# Antibody mutations against a PIN family toxin component

The target is a putative toxin-antitoxin system toxin component, PIN family, from Betaproteobacteria bacterium.

Target sequence: MRVVVDTNVMVSSFFGGPPRAVIDCWRRGEFTLCVSRPLVDEYVEVLQRLGVRKDLVRELLELWAAGYHVVFADATRPLRVVPADSDDNMLFECAVALKAKTIVTGDRAVRRVQRYMDIDVVTPTEFLKIHAK

Starting antibody Fv: VH: EVKLVESGGGLVKPGGSLKLSCAASGFTFSKYSMSWIRQTPEKRLEWVATIYVESGAIYYPDSVKGRFTISKDNARNTLYLQMSSLRSGDTALYYCTRQDDFDLPLDVWGQGTTVTVSS VL: DVLMTQTPLSLPVSLGDQASISCRSSQSLEEGDGDIYLEWYLQKPGQSPKLLIYKVSDRASGVPDRFSGSGSGTDFTLKISRVEAEDLGVYYCFQHDITTRTFGSGTKLEIK

Modelled complex:
Amino acid sequence: MRVVVDTNVMVSSFFGGPPRAVIDCWRRGEFTLCVSRPLVDEYVEVLQRLGVRKDLVRELLELWAAGYHVVFADATRPLRVVPADSDDNMLFECAVALKAKTIVTGDRAVRRVQRYMDIDVVTPTEFLKIHAK
Amino acid sequence: EVKLVESGGGLVKPGGSLKLSCAASGFTFSKYSMSWIRQTPEKRLEWVATIYVESGAIYYPDSVKGRFTISKDNARNTLYLQMSSLRSGDTALYYCTRQDDFDLPLDVWGQGTTVTVSS
Amino acid sequence: DVLMTQTPLSLPVSLGDQASISCRSSQSLEEGDGDIYLEWYLQKPGQSPKLLIYKVSDRASGVPDRFSGSGSGTDFTLKISRVEAEDLGVYYCFQHDITTRTFGSGTKLEIK
């Protein structure tokens, strides 16, 4: 299953809660993380701004560079799923480019979309309920 | 039993320094994030500092940033607050608090230690 | 910075009455993960604050079901369906995210 993770969820995973549980699923290989260049750039920028230990950020980047349960979009096409915010649209642009089934986010404007084409938009808590075994 | 005990409070002049300690027992101290909360004479509760266990990140409000330093000594099960450049507005009862994850509440509080900044 | 405004500052009640305490934030408390981290603490005289409610509406262990929390966006409410003598003290709302934490000014619940 291919999944796009919003920056806020990715960075919150280093502080605990449902975001951590989602990323733990990825670390165990339970889904494939979908990323694009803009999304990775935002992840790194925000992780550094929040003061997350440099060795933890480096370990994450090393896993991605090694292709560990990750796929990269070489190019995306502009979309206007969320009219007021181009940064929110990059989640859908990445998901469409890589045929992801799910976007995990807590952003209310993105969640209001609920589903775009065949892509479901869910919170970390909703994602975990779907994948609880 | 889970317990936090603060110490090191006292009377100090403006511009002075003081180091508070919080002794923890009854839980695995190294696995928890910790905070300092203070209660002013007017009974307002104010956040002072947080140290996160996993990310290693430390945060302060602007009112104390650059003057206060939070630290954890996992070998001694002790949380510290080093205070410098103290002002009369820093007069308060200082609580040590425990938090599991960023999304969870302050579930354990100590009894507090009083800091009085007075000429 | 997020400001938390509590009303009323003092709430006199008779035992058995319903009590309602309001907490308003200066900006939405929606987090990037979809949850709201808003809590209610009770401080009885001479004691440290004690957790009552977290995540807006979840009761802490051992808290009676006469306490309920609700709200969204910027407006939050703590209700006590039937006030008992052990409920007296000062109630604080509290918001937190990864980087910031703010308490409300407090509401003193007292008997008429």

All structures and binding outcomes here are computed predictions, not measurements.

## CDR-H2 beside target Arg53

The first mutant is H:Gly56Pro (H: and L: mark the heavy and light chains, each numbered sequentially, and unprefixed residues are the target's). The glycine only grazes Arg53. Predicted binding is much weaker than for the starting design, which remains the running best. The mutant has no reliable pose to inspect, but proline's ring may forbid a backbone shape that glycine allows in this loop.

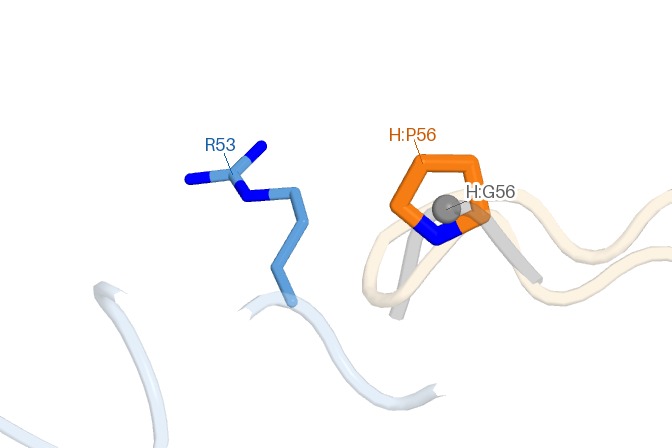
H:Gly56Pro near Arg53, with the old side chain in gray, the new one in orange and the target in blue. The close-ups each come from a single predicted structure, whose polar contacts are dashed; the discussion ignores those that don't recur across predictions.

H:Ser55Ala changes a serine that rests on Phe15 and Val52 and shares a backbone hydrogen bond with Arg53. Computed binding goes up, and this becomes the running best. The alanine keeps the hydrogen bond and packs against Phe14 and Phe15, while H:Asp101 loses its hydrogen bond to the Gly17 backbone. A methyl group plausibly suits the two aromatic rings, though the advantage may depend on how the surrounding loop sits.

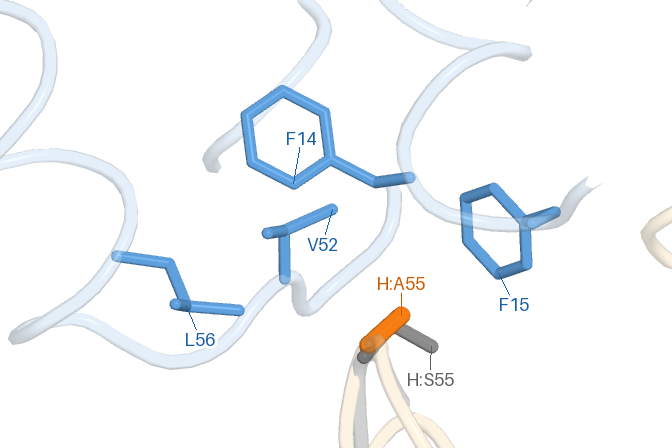
H:Ser55Ala with Phe14, Phe15, Val52 and Leu56.

## CDR-H2, CDR-H3 and nearby positions

In H:Glu54Tyr + H:Phe102Tyr, the glutamate being replaced forms a salt bridge with Arg20. The phenylalanine lies against Ser12, Phe15 and Gly16, with a backbone hydrogen bond to Phe15. The pair comes out ahead in the prediction and is carried forward.

H:Tyr54 packs on Phe14 and Leu56, with a backbone hydrogen bond to Arg53. H:Tyr102 keeps the phenylalanine's contacts, and H:Asp103 gains a hydrogen bond to the Gly17 backbone. Covering hydrophobic surface may repay the lost salt bridge, but neither mutation can be credited alone.

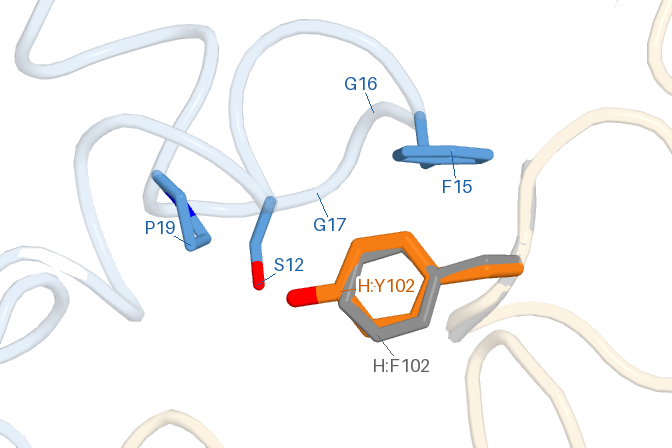
H:Phe102Tyr with Ser12, Phe15, Gly16, Gly17 and Pro19.

H:Pro105Lys + L:Leu38Phe changes a CDR-H3 residue and a CDR-L1 residue, neither in steady contact with the target. This mutant is expected to be a stronger binder and takes over as the running best.

The new residues make no steady contact either, but the interface adjusts. H:Tyr54 now packs on Arg20, and backbone hydrogen bonds form from H:Ala55 to Phe14 and from H:Asp101 to Gly17. Lost are the H:Tyr54 bond to Arg53 and the packing of H:Asp101 on Gly16 and H:Tyr102 on Ser12. The effect is probably indirect, through the shape of the loops, and could come from either mutation.

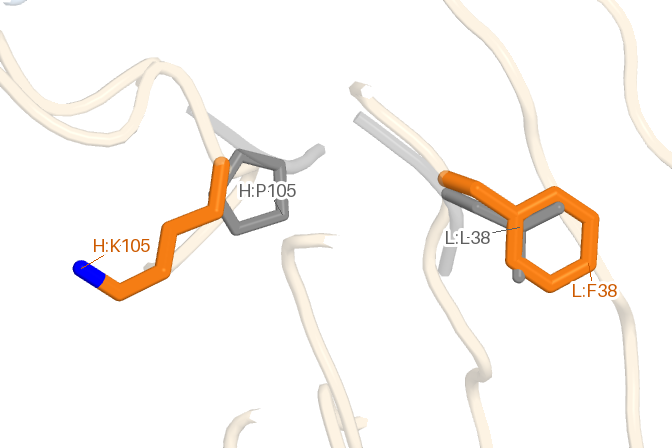
H:Pro105Lys + L:Leu38Phe, with no target residue near enough to draw.

H:Tyr54His replaces the ring lying against Phe14, Arg20 and Leu56. Predicted binding is about the same, so the tyrosine stays. Histidine still packs on Phe14 and Arg20 and adds a hydrogen bond to Arg20, which may offset the missing Leu56 contact.

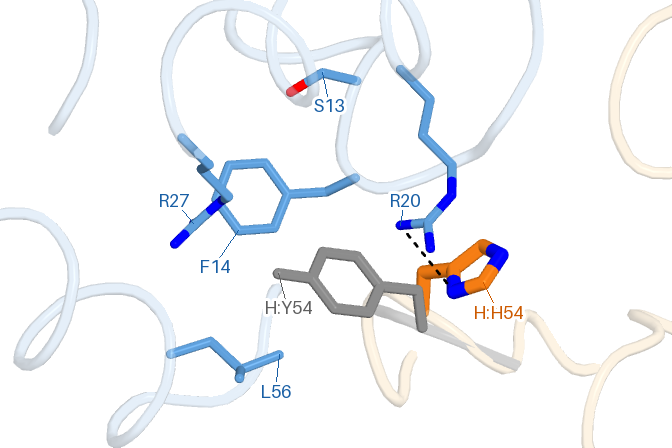
H:Tyr54His with Ser13, Phe14, Arg20, Arg27 and Leu56.

## Light-chain loops and the Phe15 surface

L:Gly34Trp + L:Ile98Tyr alters a glycine that brushes Gly106, Arg111 and Thr123, and a CDR-L3 isoleucine that sits on Phe15. Computed binding goes down sharply, and both mutations are dropped.

The tryptophan reaches Asn8, Val9, Ser12, Pro19, Gly106 and Pro124. The tyrosine packs on Ser12 and Phe15 and hydrogen bonds to Ser12. Elsewhere, H:Tyr59 gains Phe15 and H:Tyr102 loses its packing on Leu128. The added contacts do not explain the result, though fitting in two large rings may disturb the rest of the interface.

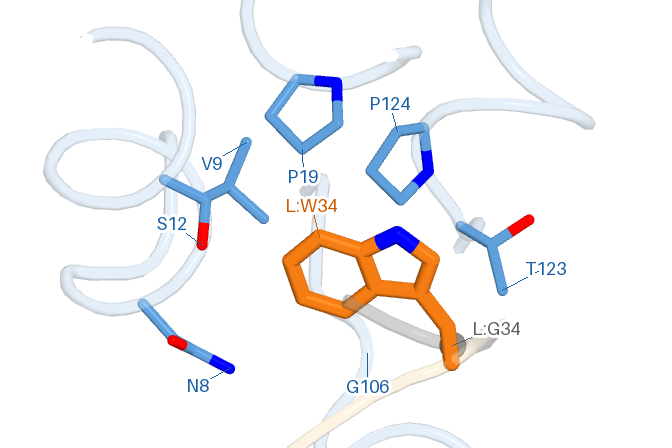
L:Gly34Trp with Asn8, Val9, Ser12, Pro19, Gly106, Thr123 and Pro124.

H:Tyr54Trp + L:Ile98Pro replaces the tyrosine on Phe14, Arg20 and Leu56 together with the isoleucine on Phe15. The combination comes out behind in the prediction and is not kept. Tryptophan packs only on Arg20, while proline still meets Phe15. The larger ring may fit poorly, or proline may constrain CDR-L3; this mutant cannot separate the two.

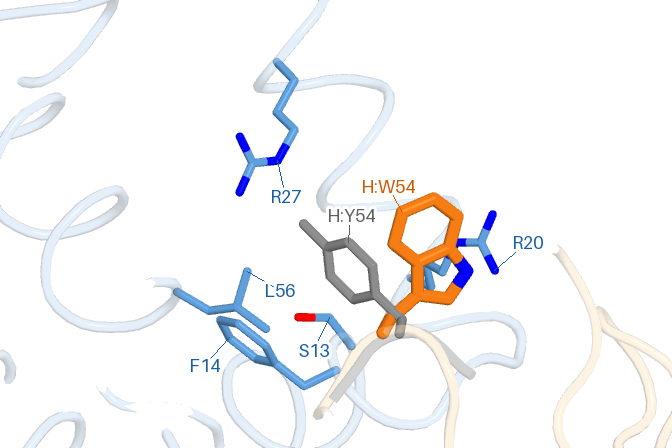
H:Tyr54Trp with Ser13, Phe14, Arg20, Arg27 and Leu56.

## Around target Leu50 and the Gly16–Gly17 loop

In H:Tyr59Leu + H:Leu104Phe, the original tyrosine hydrogen bonds to the Leu50 backbone, and the original leucine lies across Gly16 and Gly17. The pair is expected to hurt binding, leaving the running best unchanged.

H:Leu59 makes only faint contact with Leu50 and has no hydroxyl to offer its backbone. H:Phe104 adds Phe15 to the two glycine contacts, but H:Tyr102 loses Leu128. The missing hydrogen bond is a plausible cost, as is extra bulk in CDR-H3.

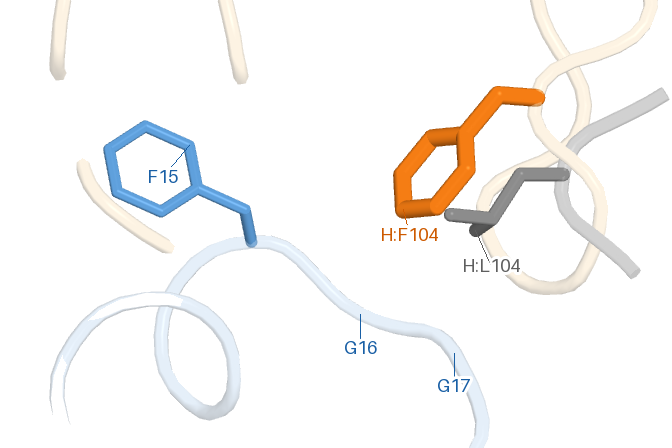
H:Leu104Phe with Phe15, Gly16 and Gly17.

H:Ala55Gln + H:Tyr102Trp enlarges two residues. The alanine packs on Phe14 and Phe15 and has backbone hydrogen bonds with Phe14 and Arg53. In the running best, the tyrosine lies on Gly17, Pro18 and Leu128. The mutant is expected to be a far weaker binder and is set aside.

Glutamine packs on Phe14, Phe15 and Leu56, but both backbone bonds are gone. Tryptophan touches Ala21 and Leu128, leaving Gly17 and Pro18. A long side chain at H:55 may hold the backbones apart, although the displaced ring at H:102 could matter as much.

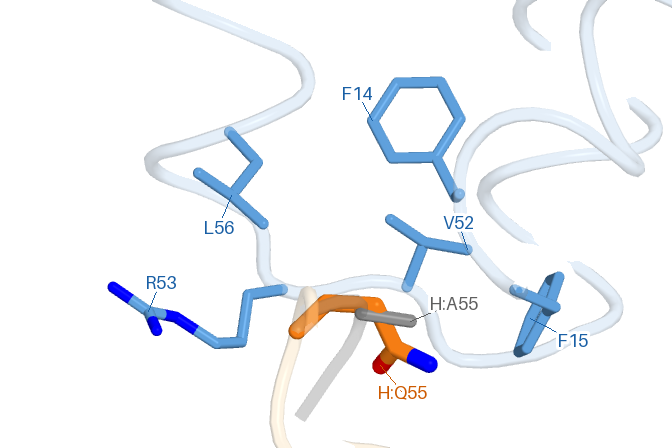
H:Ala55Gln with Phe14, Phe15, Val52, Arg53 and Leu56.

H:Asp101Leu + L:Gly34His changes an aspartate whose backbone hydrogen bonds to Gly17, and the glycine that lightly touches Gly106, Arg111 and Thr123. Predicted binding is much weaker, and neither mutation is retained.

Leucine preserves the backbone bond, and histidine just grazes Gly106. However, H:Tyr102 comes off Pro18 and Leu128, and L:Asp33 comes off Pro19. A ring at L:34 may unsettle this region, or the lost negative charge may matter on a target face bearing several arginines.

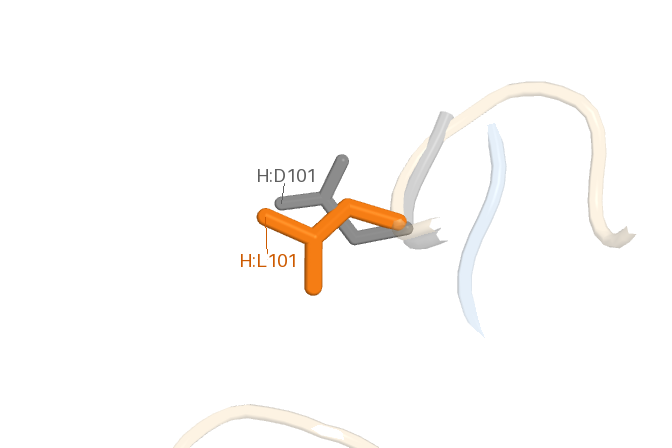
H:Asp101Leu, with no target residue close enough to be shown.

H:Tyr59Met + L:Tyr37Ala removes two tyrosines, the first hydrogen bonded to the Leu50 backbone and the second barely reaching Pro18. Computed binding goes down, so the running best stands.

Methionine packs on Leu50, as L:Ile98 now does, and the alanine has no steady contact. H:Tyr102 loses Leu128 and H:Leu104 loses Gly17. As with leucine at H:59, the hydrogen bond disappears, suggesting that hydrophobic contact may not replace it. L:Tyr37 might also help hold CDR-H3 in place.

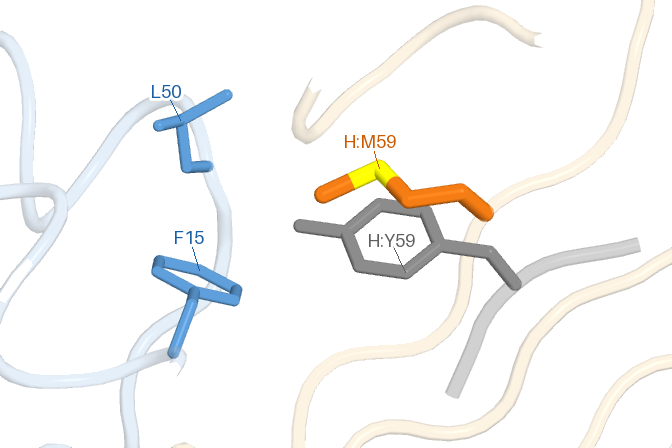
H:Tyr59Met with Phe15 and Leu50.

## CDR-H2 and CDR-L1 along the target's Ser12–Arg20 stretch

H:Ala57Met + L:Asp33Tyr replaces an alanine that skims Phe15, Leu50 and Gly51, and an aspartate that rests on Pro19. The mutant comes out far behind in the prediction and is discarded.

The antibody shifts on the target. Methionine packs on Phe14, Phe15 and Val52, the new tyrosine meets Ser12, and H:Tyr59 gains Phe15. H:Ala55 loses its packing on both phenylalanines and its backbone bond to Phe14. Methionine appears to take over the alanine's surface, though either larger residue could drive the shift.

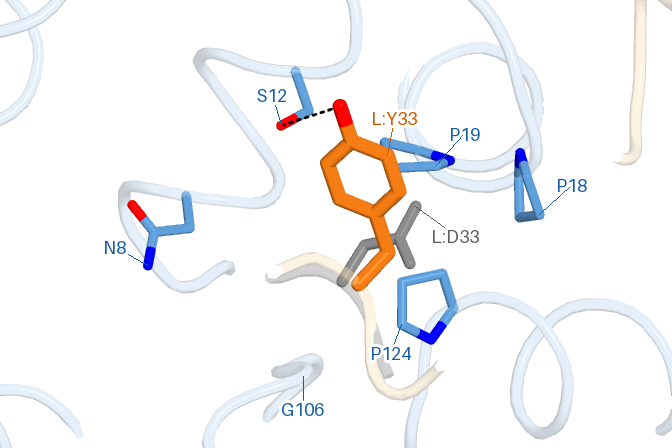
L:Asp33Tyr with Asn8, Ser12, Pro18, Pro19, Gly106 and Pro124.

H:Tyr54Phe takes the hydroxyl off the ring that contacts Phe14, Arg20 and Leu56. Computed binding is essentially unchanged, and the tyrosine is retained. Phenylalanine packs only on Arg20. Together with the histidine mutant, this suggests that a single ring against Arg20 is enough, with the hydroxyl and the other contacts dispensable.

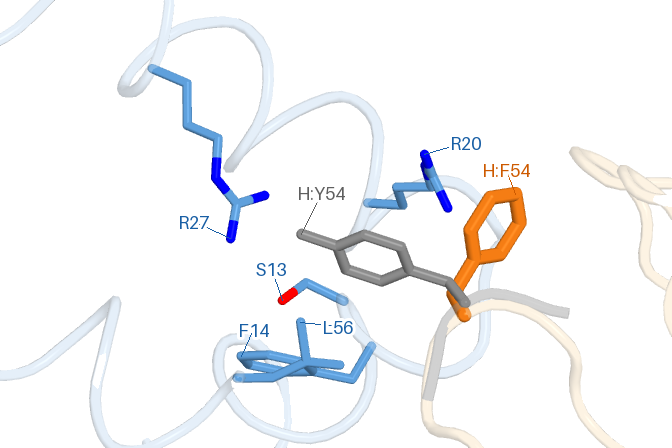
H:Tyr54Phe with Ser13, Phe14, Arg20, Arg27 and Leu56.

H:Ala55Ser restores the starting residue where alanine packs on Phe14 and Phe15 and shares backbone bonds with Phe14 and Arg53. It comes out about level in the prediction, so the alanine stays. Serine keeps all these contacts and adds Val52. Alanine's earlier advantage therefore seems to depend on context: with the other mutations present, either small residue fits.

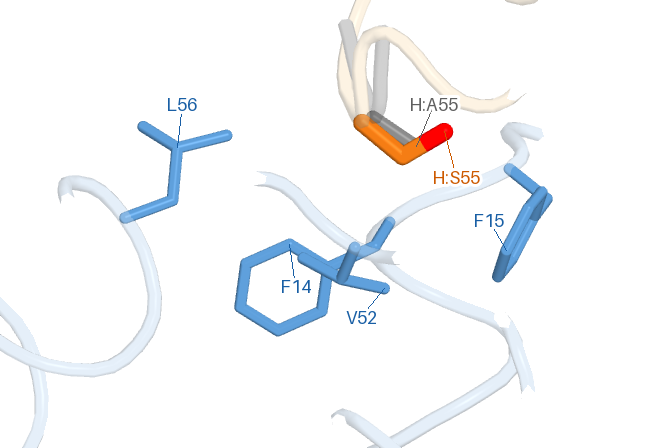
H:Ala55Ser with Phe14, Phe15, Val52 and Leu56.

## What this target wants

The best design overall carries H:Glu54Tyr + H:Ser55Ala + H:Phe102Tyr + H:Pro105Lys + L:Leu38Phe. It has a confidently modelled interface and is expected to be a much stronger binder than the starting design.

Final sequence: VH: EVKLVESGGGLVKPGGSLKLSCAASGFTFSKYSMSWIRQTPEKRLEWVATIYVYAGAIYYPDSVKGRFTISKDNARNTLYLQMSSLRSGDTALYYCTRQDDYDLKLDVWGQGTTVTVSS VL: DVLMTQTPLSLPVSLGDQASISCRSSQSLEEGDGDIYFEWYLQKPGQSPKLLIYKVSDRASGVPDRFSGSGSGTDFTLKISRVEAEDLGVYYCFQHDITTRTFGSGTKLEIK

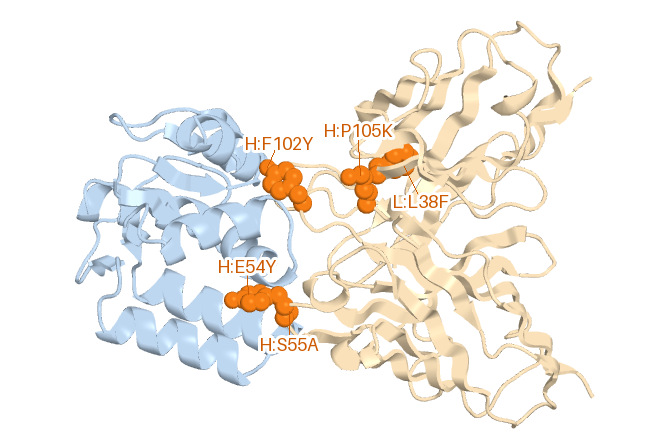
The whole final complex, with the target in pale blue, the binder in pale orange and the side chains that differ from the start as orange spheres.

The predictions favor a close fit to the target's Phe14–Arg20 stretch. In CDR-H2, that means a single ring at H:54 (tyrosine, histidine or phenylalanine) against Arg20, and alanine or serine at H:55, where the backbone bonds to Phe14 and Arg53. They also favor glycine at H:56 and, less certainly, a tyrosine at H:59 that can hydrogen bond to the Leu50 backbone. H:Tyr52 and L:Ile98 provide hydrophobic cover for Phe15.

In CDR-H3, the favored design has H:Asp101 bonded through its backbone to Gly17, H:Leu104 over Gly16 and Gly17, and H:Tyr102 on Gly17, Pro18 and Leu128. H:Lys105 and L:Phe38 are favored as a pair, without steady target contact. CDR-L1 contributes acidic residues: L:Glu30 forms a salt bridge with Arg108, L:Asp33 rests on Pro19, and L:Asp35 hydrogen bonds to Thr125.

The predictions argue against proline at H:56. They also disfavor mutants with bulky residues at H:55, H:57, L:33 or L:34, or with tryptophan at H:54 or H:102, although all of these were tried only in pairs. Added contacts tend not to help predicted binding when they come at the cost of the backbone hydrogen bonds or the packing of H:Tyr102.